# Fitting a minibinder to the RNA polymerase II subunit Rpb4

The site on Rpb4 from Schizosaccharomyces pombe poses a mixed chemical problem. Its helices, loops and short strand set aromatic and aliphatic side chains among charged ones, so a binder must cover nonpolar surface without stranding polar groups away from water.

Target sequence: MPRAIFEEDAAQLKLGPEFENEDMLTVSEAKILIETVLAQRARETNGEIPMTDVMKKTVAYFNVFARFKTAEATYACERILGNRFHKFERAQLGTLCCEDAEEARTLIPSLANKIDDQNLQGILDELSTLRKFQD

The starting binder has 93 residues and meets the site with two helices and neighboring strands.

Starting sequence: GDDDIEEEDLELYLMFVKSLLAIAVLTLPKGATVTYKTKKEGDDLYYYINVTSKKPVKARQLMLFKALKPLVEVNIKRISKKKVKITIKVKLN

Folding the sequences together gives this model.
Amino acid sequence: MPRAIFEEDAAQLKLGPEFENEDMLTVSEAKILIETVLAQRARETNGEIPMTDVMKKTVAYFNVFARFKTAEATYACERILGNRFHKFERAQLGTLCCEDAEEARTLIPSLANKIDDQNLQGILDELSTLRKFQD
Amino acid sequence: GDDDIEEEDLELYLMFVKSLLAIAVLTLPKGATVTYKTKKEGDDLYYYINVTSKKPVKARQLMLFKALKPLVEVNIKRISKKKVKITIKVKLN
Repeated sequence: MPRAIFEEDAAQLKLGPEFENEDMLTVSEAKILIETVLAQRARETNGEIPMTDVMKKTVAYFNVFARFKTAEATYACERILGNRFHKFERAQLGTLCCEDAEEARTLIPSLANKIDDQNLQGILDELSTLRKFQD
Repeated sequence: GDDDIEEEDLELYLMFVKSLLAIAVLTLPKGATVTYKTKKEGDDLYYYINVTSKKPVKARQLMLFKALKPLVEVNIKRISKKKVKITIKVKLN
């Protein structure tokens, strides 16, 4: 593991346990999870239970912000990212979908000493191609 | 009944909001000191986030906080080029 995120942010000890134990999902991964829950609920309730207000907001958010629209595309994104990144970096990369390595390093500081620009750009190019041709 | 569905939906919504918030915090400049407090007032959950950075905080580094606005109430106050206060209000119903 590269340096722990908290080592570079010495005061990070105040973030508290609410963030330390959370699963880190991309927007697209969260979309798939939540849509799966809603589909199962629809089957079990014969579609008779209306969506709650918070779930309506969440689904509307996915319609605007999810970069990968299907489970297949989301899983393909997961495969492109592989196992080299911390789960947290995976969530940032899959959610931000930066166009180039310079932008990615600016927005994801933990990448600084983890991967060279050529390899990082290759991953970003694969994600961009997947996003464009997922439909 | 409906109470189970409301609790499940609130849990899923909060999981998603917290995930996005964590990503937003980690997108801040390298070496920034970030502190936060939470406070629950009735059905409202507040996050008060203070950022002190060694480098000016760029608009792109605050982009994910702004992207939370469709889900939660967000207020971003720039104290200086290097100091930002962010208040997030989450309605728990």

All structures and outcomes here are computed predictions, plausible but untested by experiment. Each candidate carries one replacement in the binder and is compared with the parent, the best design so far.

## Candidate 1: I23→A

I23, in the binder's first helix, rests against target A91 and Q92. Shortening it to alanine is predicted to be harmful. A23 makes a backbone hydrogen bond to target Q92 but loses the packing, probably because a methyl group cannot fill the space.

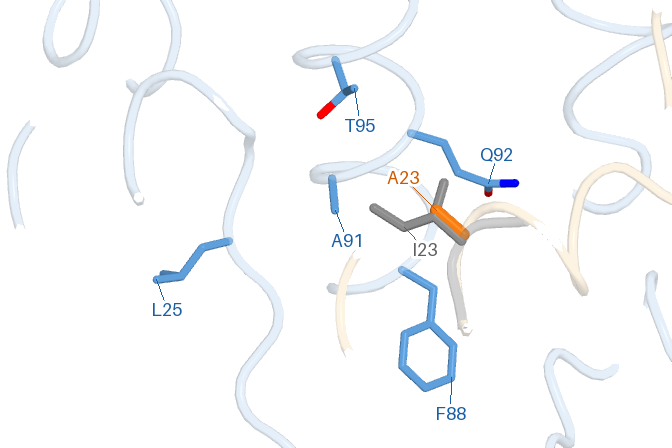
I23→A near target A91, Q92 and T95, with the old side chain gray, the new one orange and target residues blue. The close-ups each come from a single predicted structure, whose polar contacts are dashed; some don't hold up in repeat predictions, and the text doesn't count them.

## Candidate 2: L26→G

Further along that helix, L26 touches target F88 and hydrogen bonds through its backbone to target Q92. Glycine is predicted to be neutral, so the parent stays. The backbone bond survives, and new packing between binder I23 and target T95 may help offset the missing side chain.

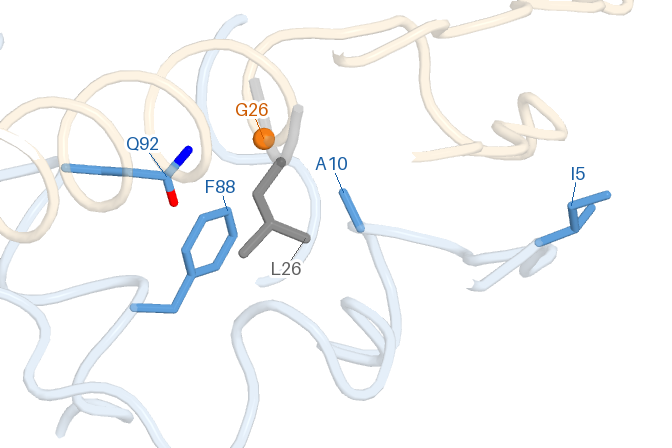
L26→G beside target A10, F88 and Q92.

## Candidate 3: K30→N

The binder's loop residue K30 lies against target P109. With asparagine, the modelled interface is essentially unchanged, and lysine is retained. N30 reaches the same proline, suggesting that this contact needs no positive charge.

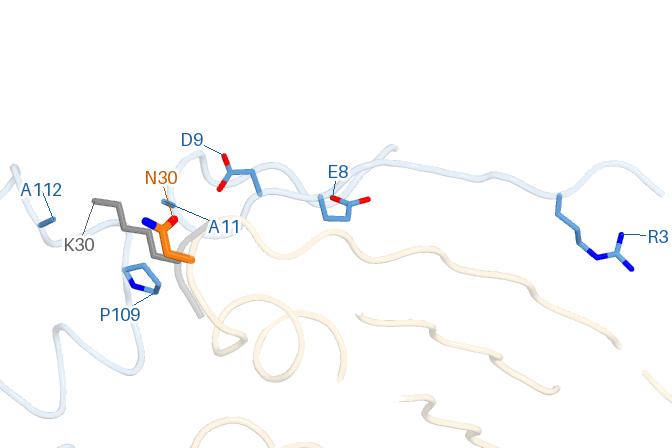
K30→N with target E8, D9 and P109.

## Candidate 4: P70→M

P70, in the binder's second helix, contacts target Y61 and F65. When methionine takes its place, the modelled interface improves. M70 keeps both aromatic partners and adds target A60 and V64. Its long, flexible side chain probably covers more nonpolar surface, and removing proline may also relax the helix. This candidate becomes the parent.

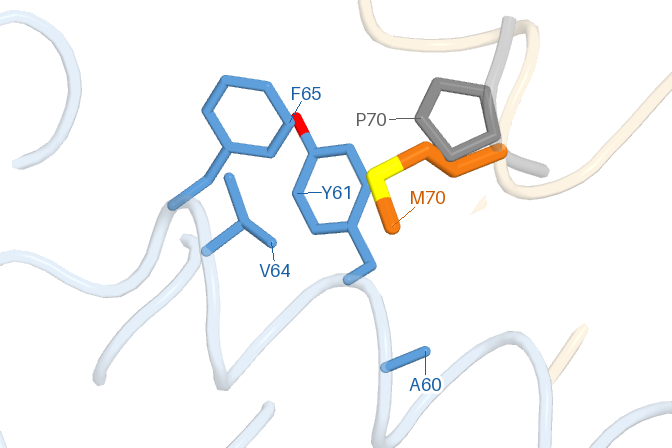
P70→M among target A60, Y61, V64 and F65.

## Candidate 5: V34→N

V34, in the binder's first strand, pairs backbone to backbone with target E8. Asparagine is predicted to be harmless but brings no advantage, and is not kept. N34 preserves the hydrogen bond and adds packing against E8. Main-chain pairing plausibly tolerates either side chain.

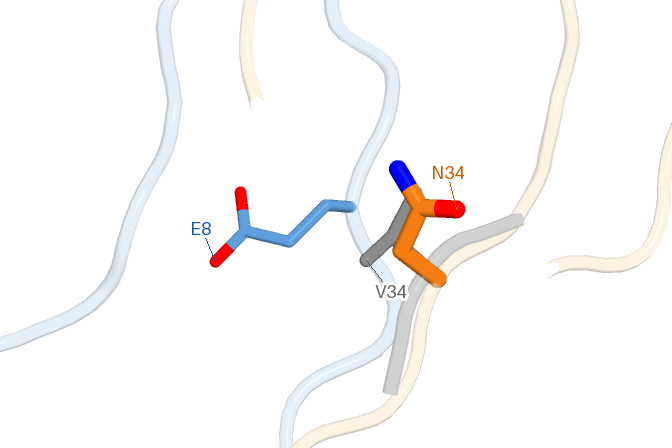
V34→N next to target E8.

## Candidate 6: Y13→K

Y13 of the binder's first helix covers target V54. Lysine here is predicted to be severely deleterious. The binder can no longer be placed reliably, so there are no new contacts to interpret. A charged chain is presumably a poor substitute for a broad ring over valine.

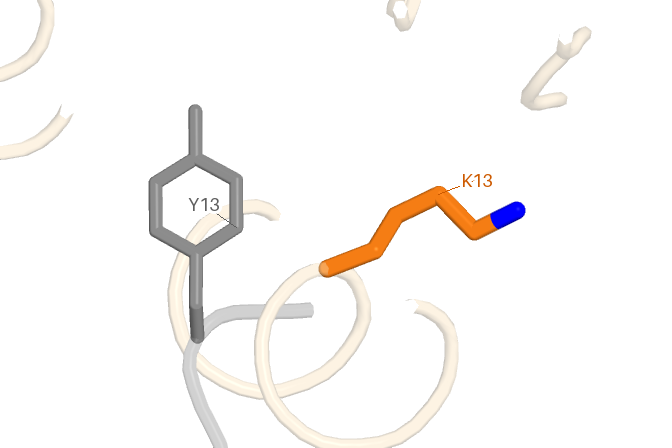
Y13→K, with the parent overlaid on the new pose and no target residue near enough to draw.

## Candidate 7: A22→E

The small A22, also in the first helix, nestles against target F19 and M24. With glutamate, the modelled interface deteriorates sharply. No dependable arrangement of the complex emerges. The likely difficulty is fitting a larger, charged group into a close nonpolar contact.

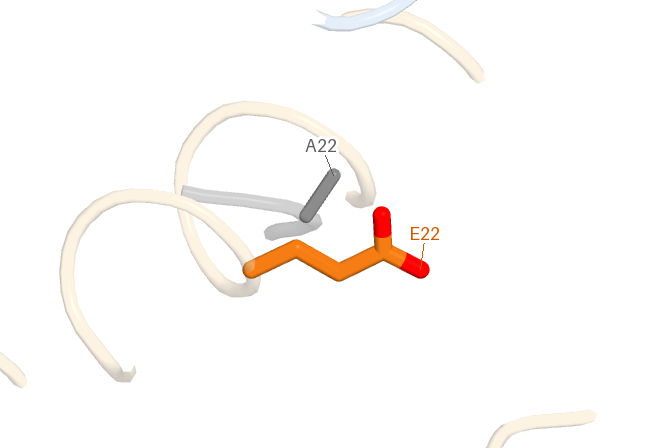
A22→E, with the parent superimposed on the new pose and no target residue within drawing range.

## Candidate 8: S19→F

One helical turn earlier, binder S19 touches target M24. Phenylalanine is predicted to be very harmful. The binder's position becomes uncertain, perhaps because a rigid ring cannot fit where the helix passes close to the target's loop.

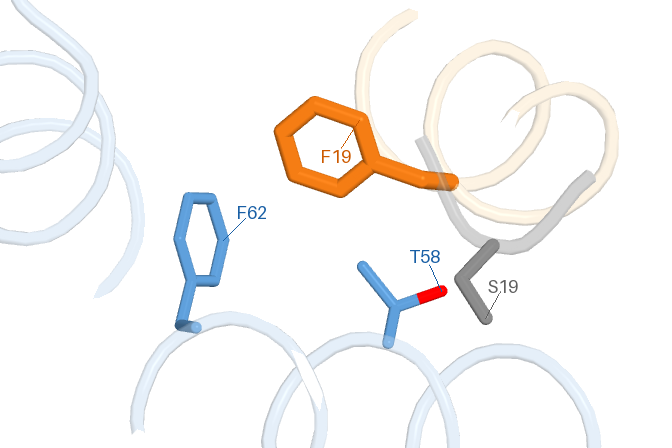
S19→F with target T58 and F62, the parent overlaid on the new pose.

## Candidate 9: L71→F

L71, in the binder's second helix, sits against target K57, T58 and Y61. The modelled interface deteriorates greatly with phenylalanine. F71 keeps those partners, but binder F16 trades target V27 and Y61 for L33 and I34, and binder M15 leaves target L25. The ring may disturb the neighboring helix's fit.

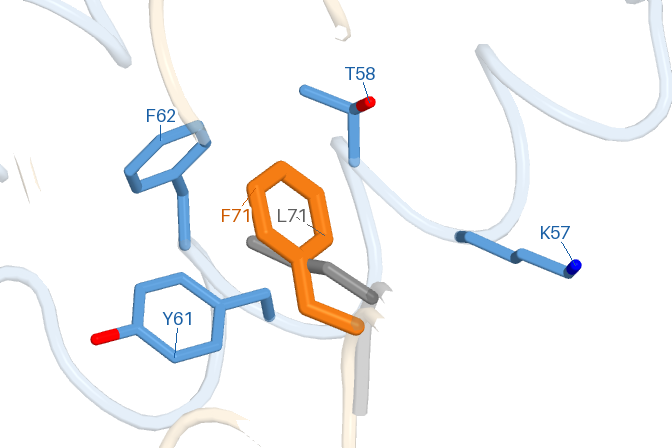
L71→F among target K57, T58, Y61 and F62.

## Candidate 10: A67→F

A67, on the same binder helix, touches target F65. Enlarging it to phenylalanine is predicted to be neutral, and alanine stays. The ring also reaches target Y61, but losses elsewhere, including binder A22's contact with target F19, may cancel that gain.

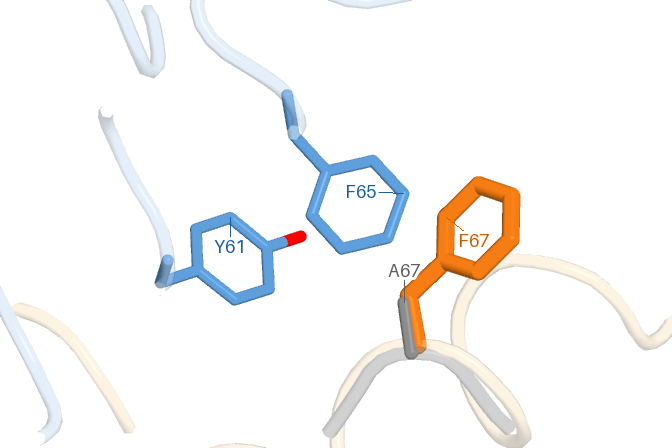
A67→F beside target Y61 and F65.

## Candidate 11: S19→N

Binder S19, lying against target M24, now becomes asparagine. The replacement is predicted to be beneficial. N19 retains that contact, packs against target L25 and hydrogen bonds to its backbone. A modest polar side chain seems able to reach the loop's main chain without the crowding suspected for phenylalanine. N19 joins M70 in the parent.

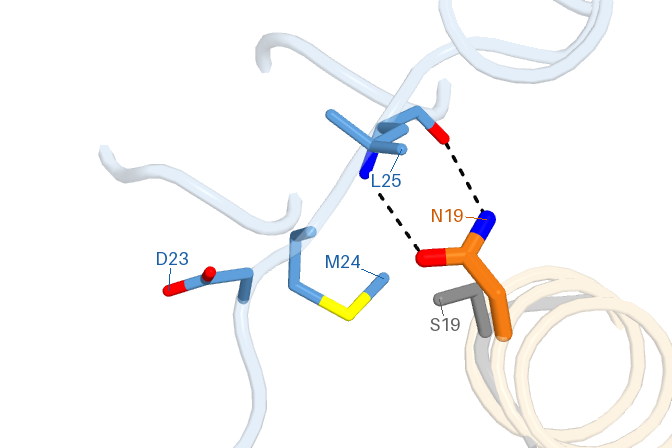
S19→N alongside target D23, M24 and L25.

## Candidate 12: L71→F

In the new parent, L71 still meets target K57, T58 and Y61. Phenylalanine is again predicted to be deleterious, though less severely. Its own partners are unchanged, while binder F16 loses target V27, Y61 and F62. The recurrence supports the inference that bulk at 71 disrupts packing at 16.

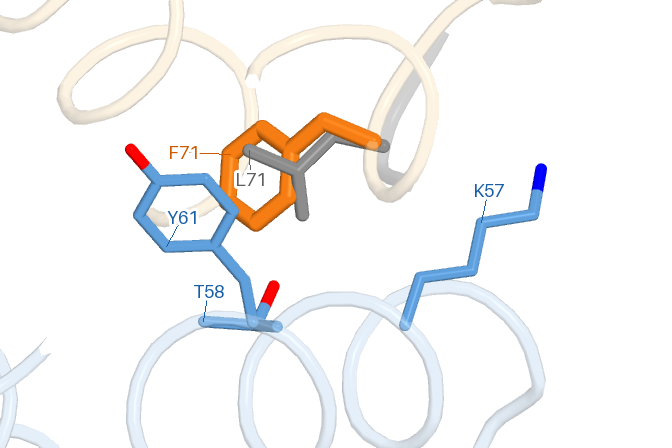
L71→F with target K57, T58 and Y61.

## Candidate 13: M70→W

Binder M70 spans target A60, Y61, V64 and F65. Tryptophan leaves the modelled interface about as good as before, so methionine remains. W70 touches the same residues, which suggests that methionine already covers the useful surface.

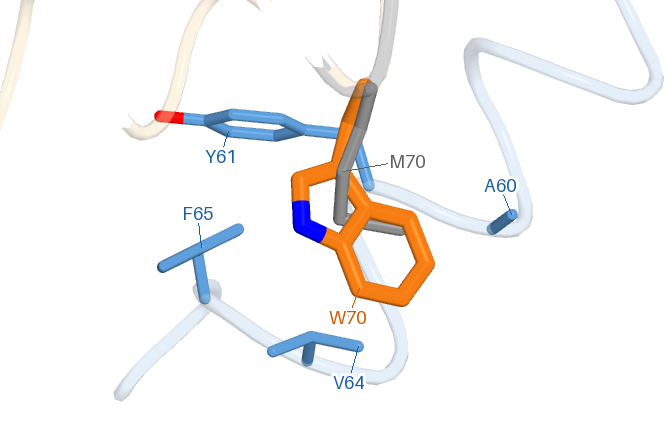
M70→W against target A60, Y61, V64 and F65.

## Candidate 14: L26→I

Binder L26 now contacts target A10, L15 and F88, with a backbone hydrogen bond to Q92. Its isomer isoleucine is predicted to be harmful. I26 packs against target L15, F88 and Q92 but loses A10 and the hydrogen bond. Since glycine is tolerated in an earlier parent, branching beside the backbone is a likelier cause than lost coverage.

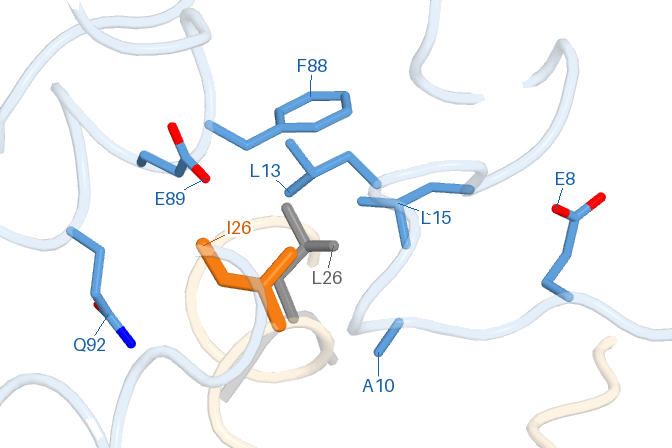
L26→I surrounded by target A10, L15, F88 and Q92.

## Candidate 15: T27→I

T27, late in the binder's first helix, hydrogen bonds to target Q92 and touches L107. The prediction for isoleucine is neutral, and the parent is kept. I27 gives up the polar bond and packs against target L96 as well as L107, apparently an even exchange.

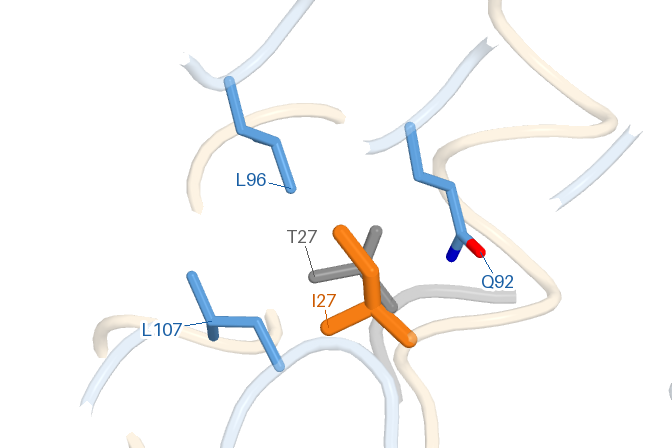
T27→I near target Q92, L96 and L107.

## Candidate 16: Y47→E

Y47, in the binder's second strand, hydrogen bonds to target E18. With glutamate, the modelled interface improves slightly. E47 forms a salt bridge with target R3, although repulsion from the nearby target E18 may limit the benefit. E47 is carried forward with N19 and M70.

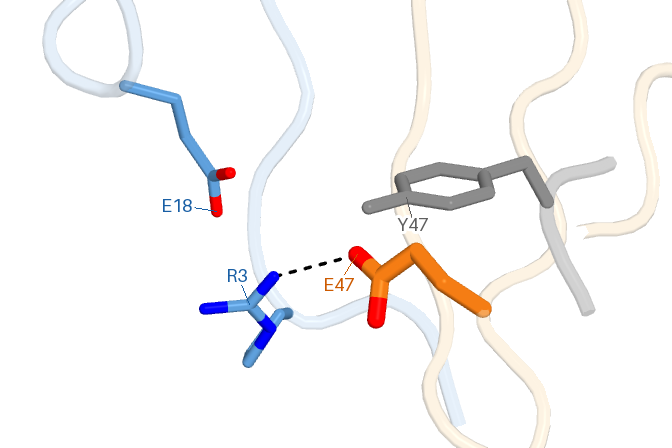
Y47→E with target R3 and E18, the parent superimposed on the new pose.

## Candidate 17: T33→W

T33, in the binder's first strand, only grazes target I5 and F6. Tryptophan is predicted to make little difference and is not adopted. W33 lies against target I5 and E7, but the contacts do not explain why this added packing yields no gain.

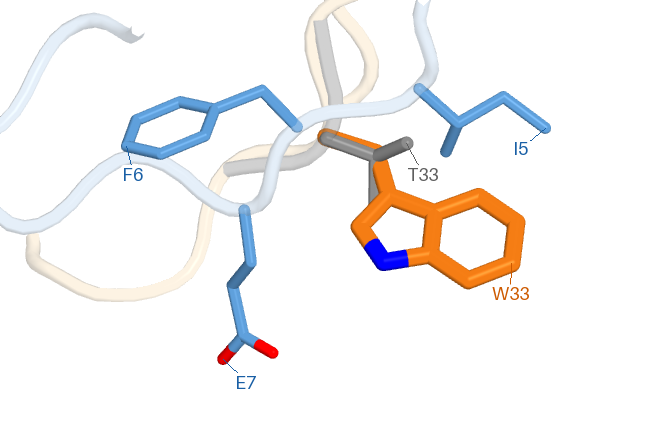
T33→W beside target I5, F6 and E7.

## Candidate 18: A67→I

In this parent, A67 touches both target Y61 and F65. On replacement with isoleucine, the modelled interface deteriorates. Both contacts persist, but the binder shifts, and its K18 moves from target E18 and F19 to L13. Given the earlier tolerance of phenylalanine, size alone is an unlikely cause, and branching near the helix backbone may matter more.

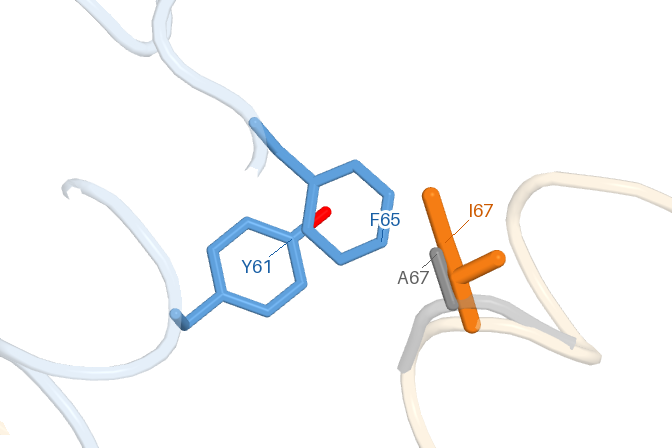
A67→I against target Y61 and F65.

## Candidate 19: I5→K

Binder I5, early in the first helix, contacts target R41 and I49. Lysine is predicted to be neutral, leaving the parent in place. K5 touches only R41, and new contacts from binder E6 and D9 to target T52 may compensate.

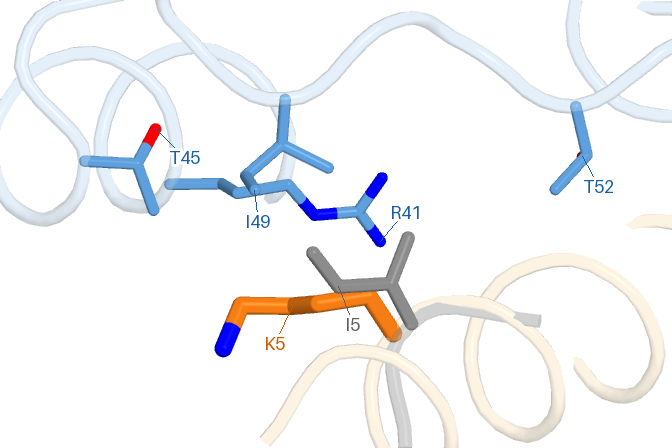
I5→K near target R41, I49 and T52.

## The design with S19→N + Y47→E + P70→M

The best design overall is candidate 16, carrying S19→N + Y47→E + P70→M. Its modelled interface is greatly improved over the start and is predicted with confidence.

Final sequence: GDDDIEEEDLELYLMFVKNLLAIAVLTLPKGATVTYKTKKEGDDLYEYINVTSKKPVKARQLMLFKALKMLVEVNIKRISKKKVKITIKVKLN

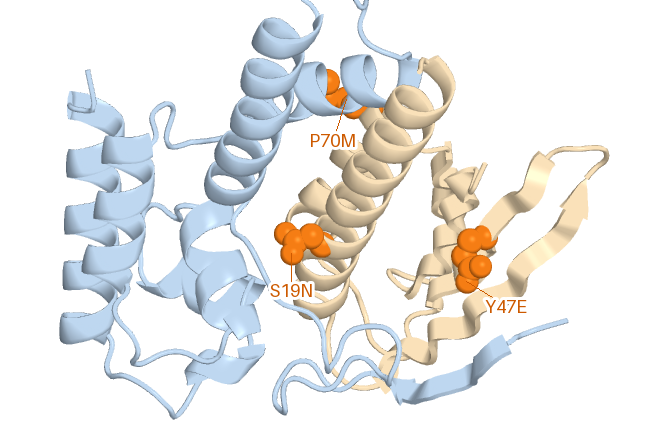
The final complex, with the target pale blue, the binder pale orange and the side chains from S19→N + Y47→E + P70→M as orange spheres.

## What this target wants from a binder

The predictions favor a largely nonpolar face on the binder's first helix: an aromatic Y13 over target V54, F16 against target Y61 and F62, a small A22 beside target F19 and M24, and a full-sized I23 at target A91 and Q92. Within that face, position 19 suits a compact polar side chain that reaches the backbone of target L25.

On the second helix, they favor a long hydrophobic residue at 70, with methionine sufficient, and leucine at 71. Around this core, binder E8 and D9 form salt bridges with target R41, and the binder's first strand pairs with the target's strand. An acid at binder position 47, near target R3, adds a small predicted benefit.

The replacements to avoid in the binder are lysine at 13, glutamate at 22, alanine at 23, phenylalanine at 19 or 71, and β-branched isoleucine at 26 or 67. Large rings at 33, 67 and 70 are tolerated, but offer no predicted advantage over the residues retained there.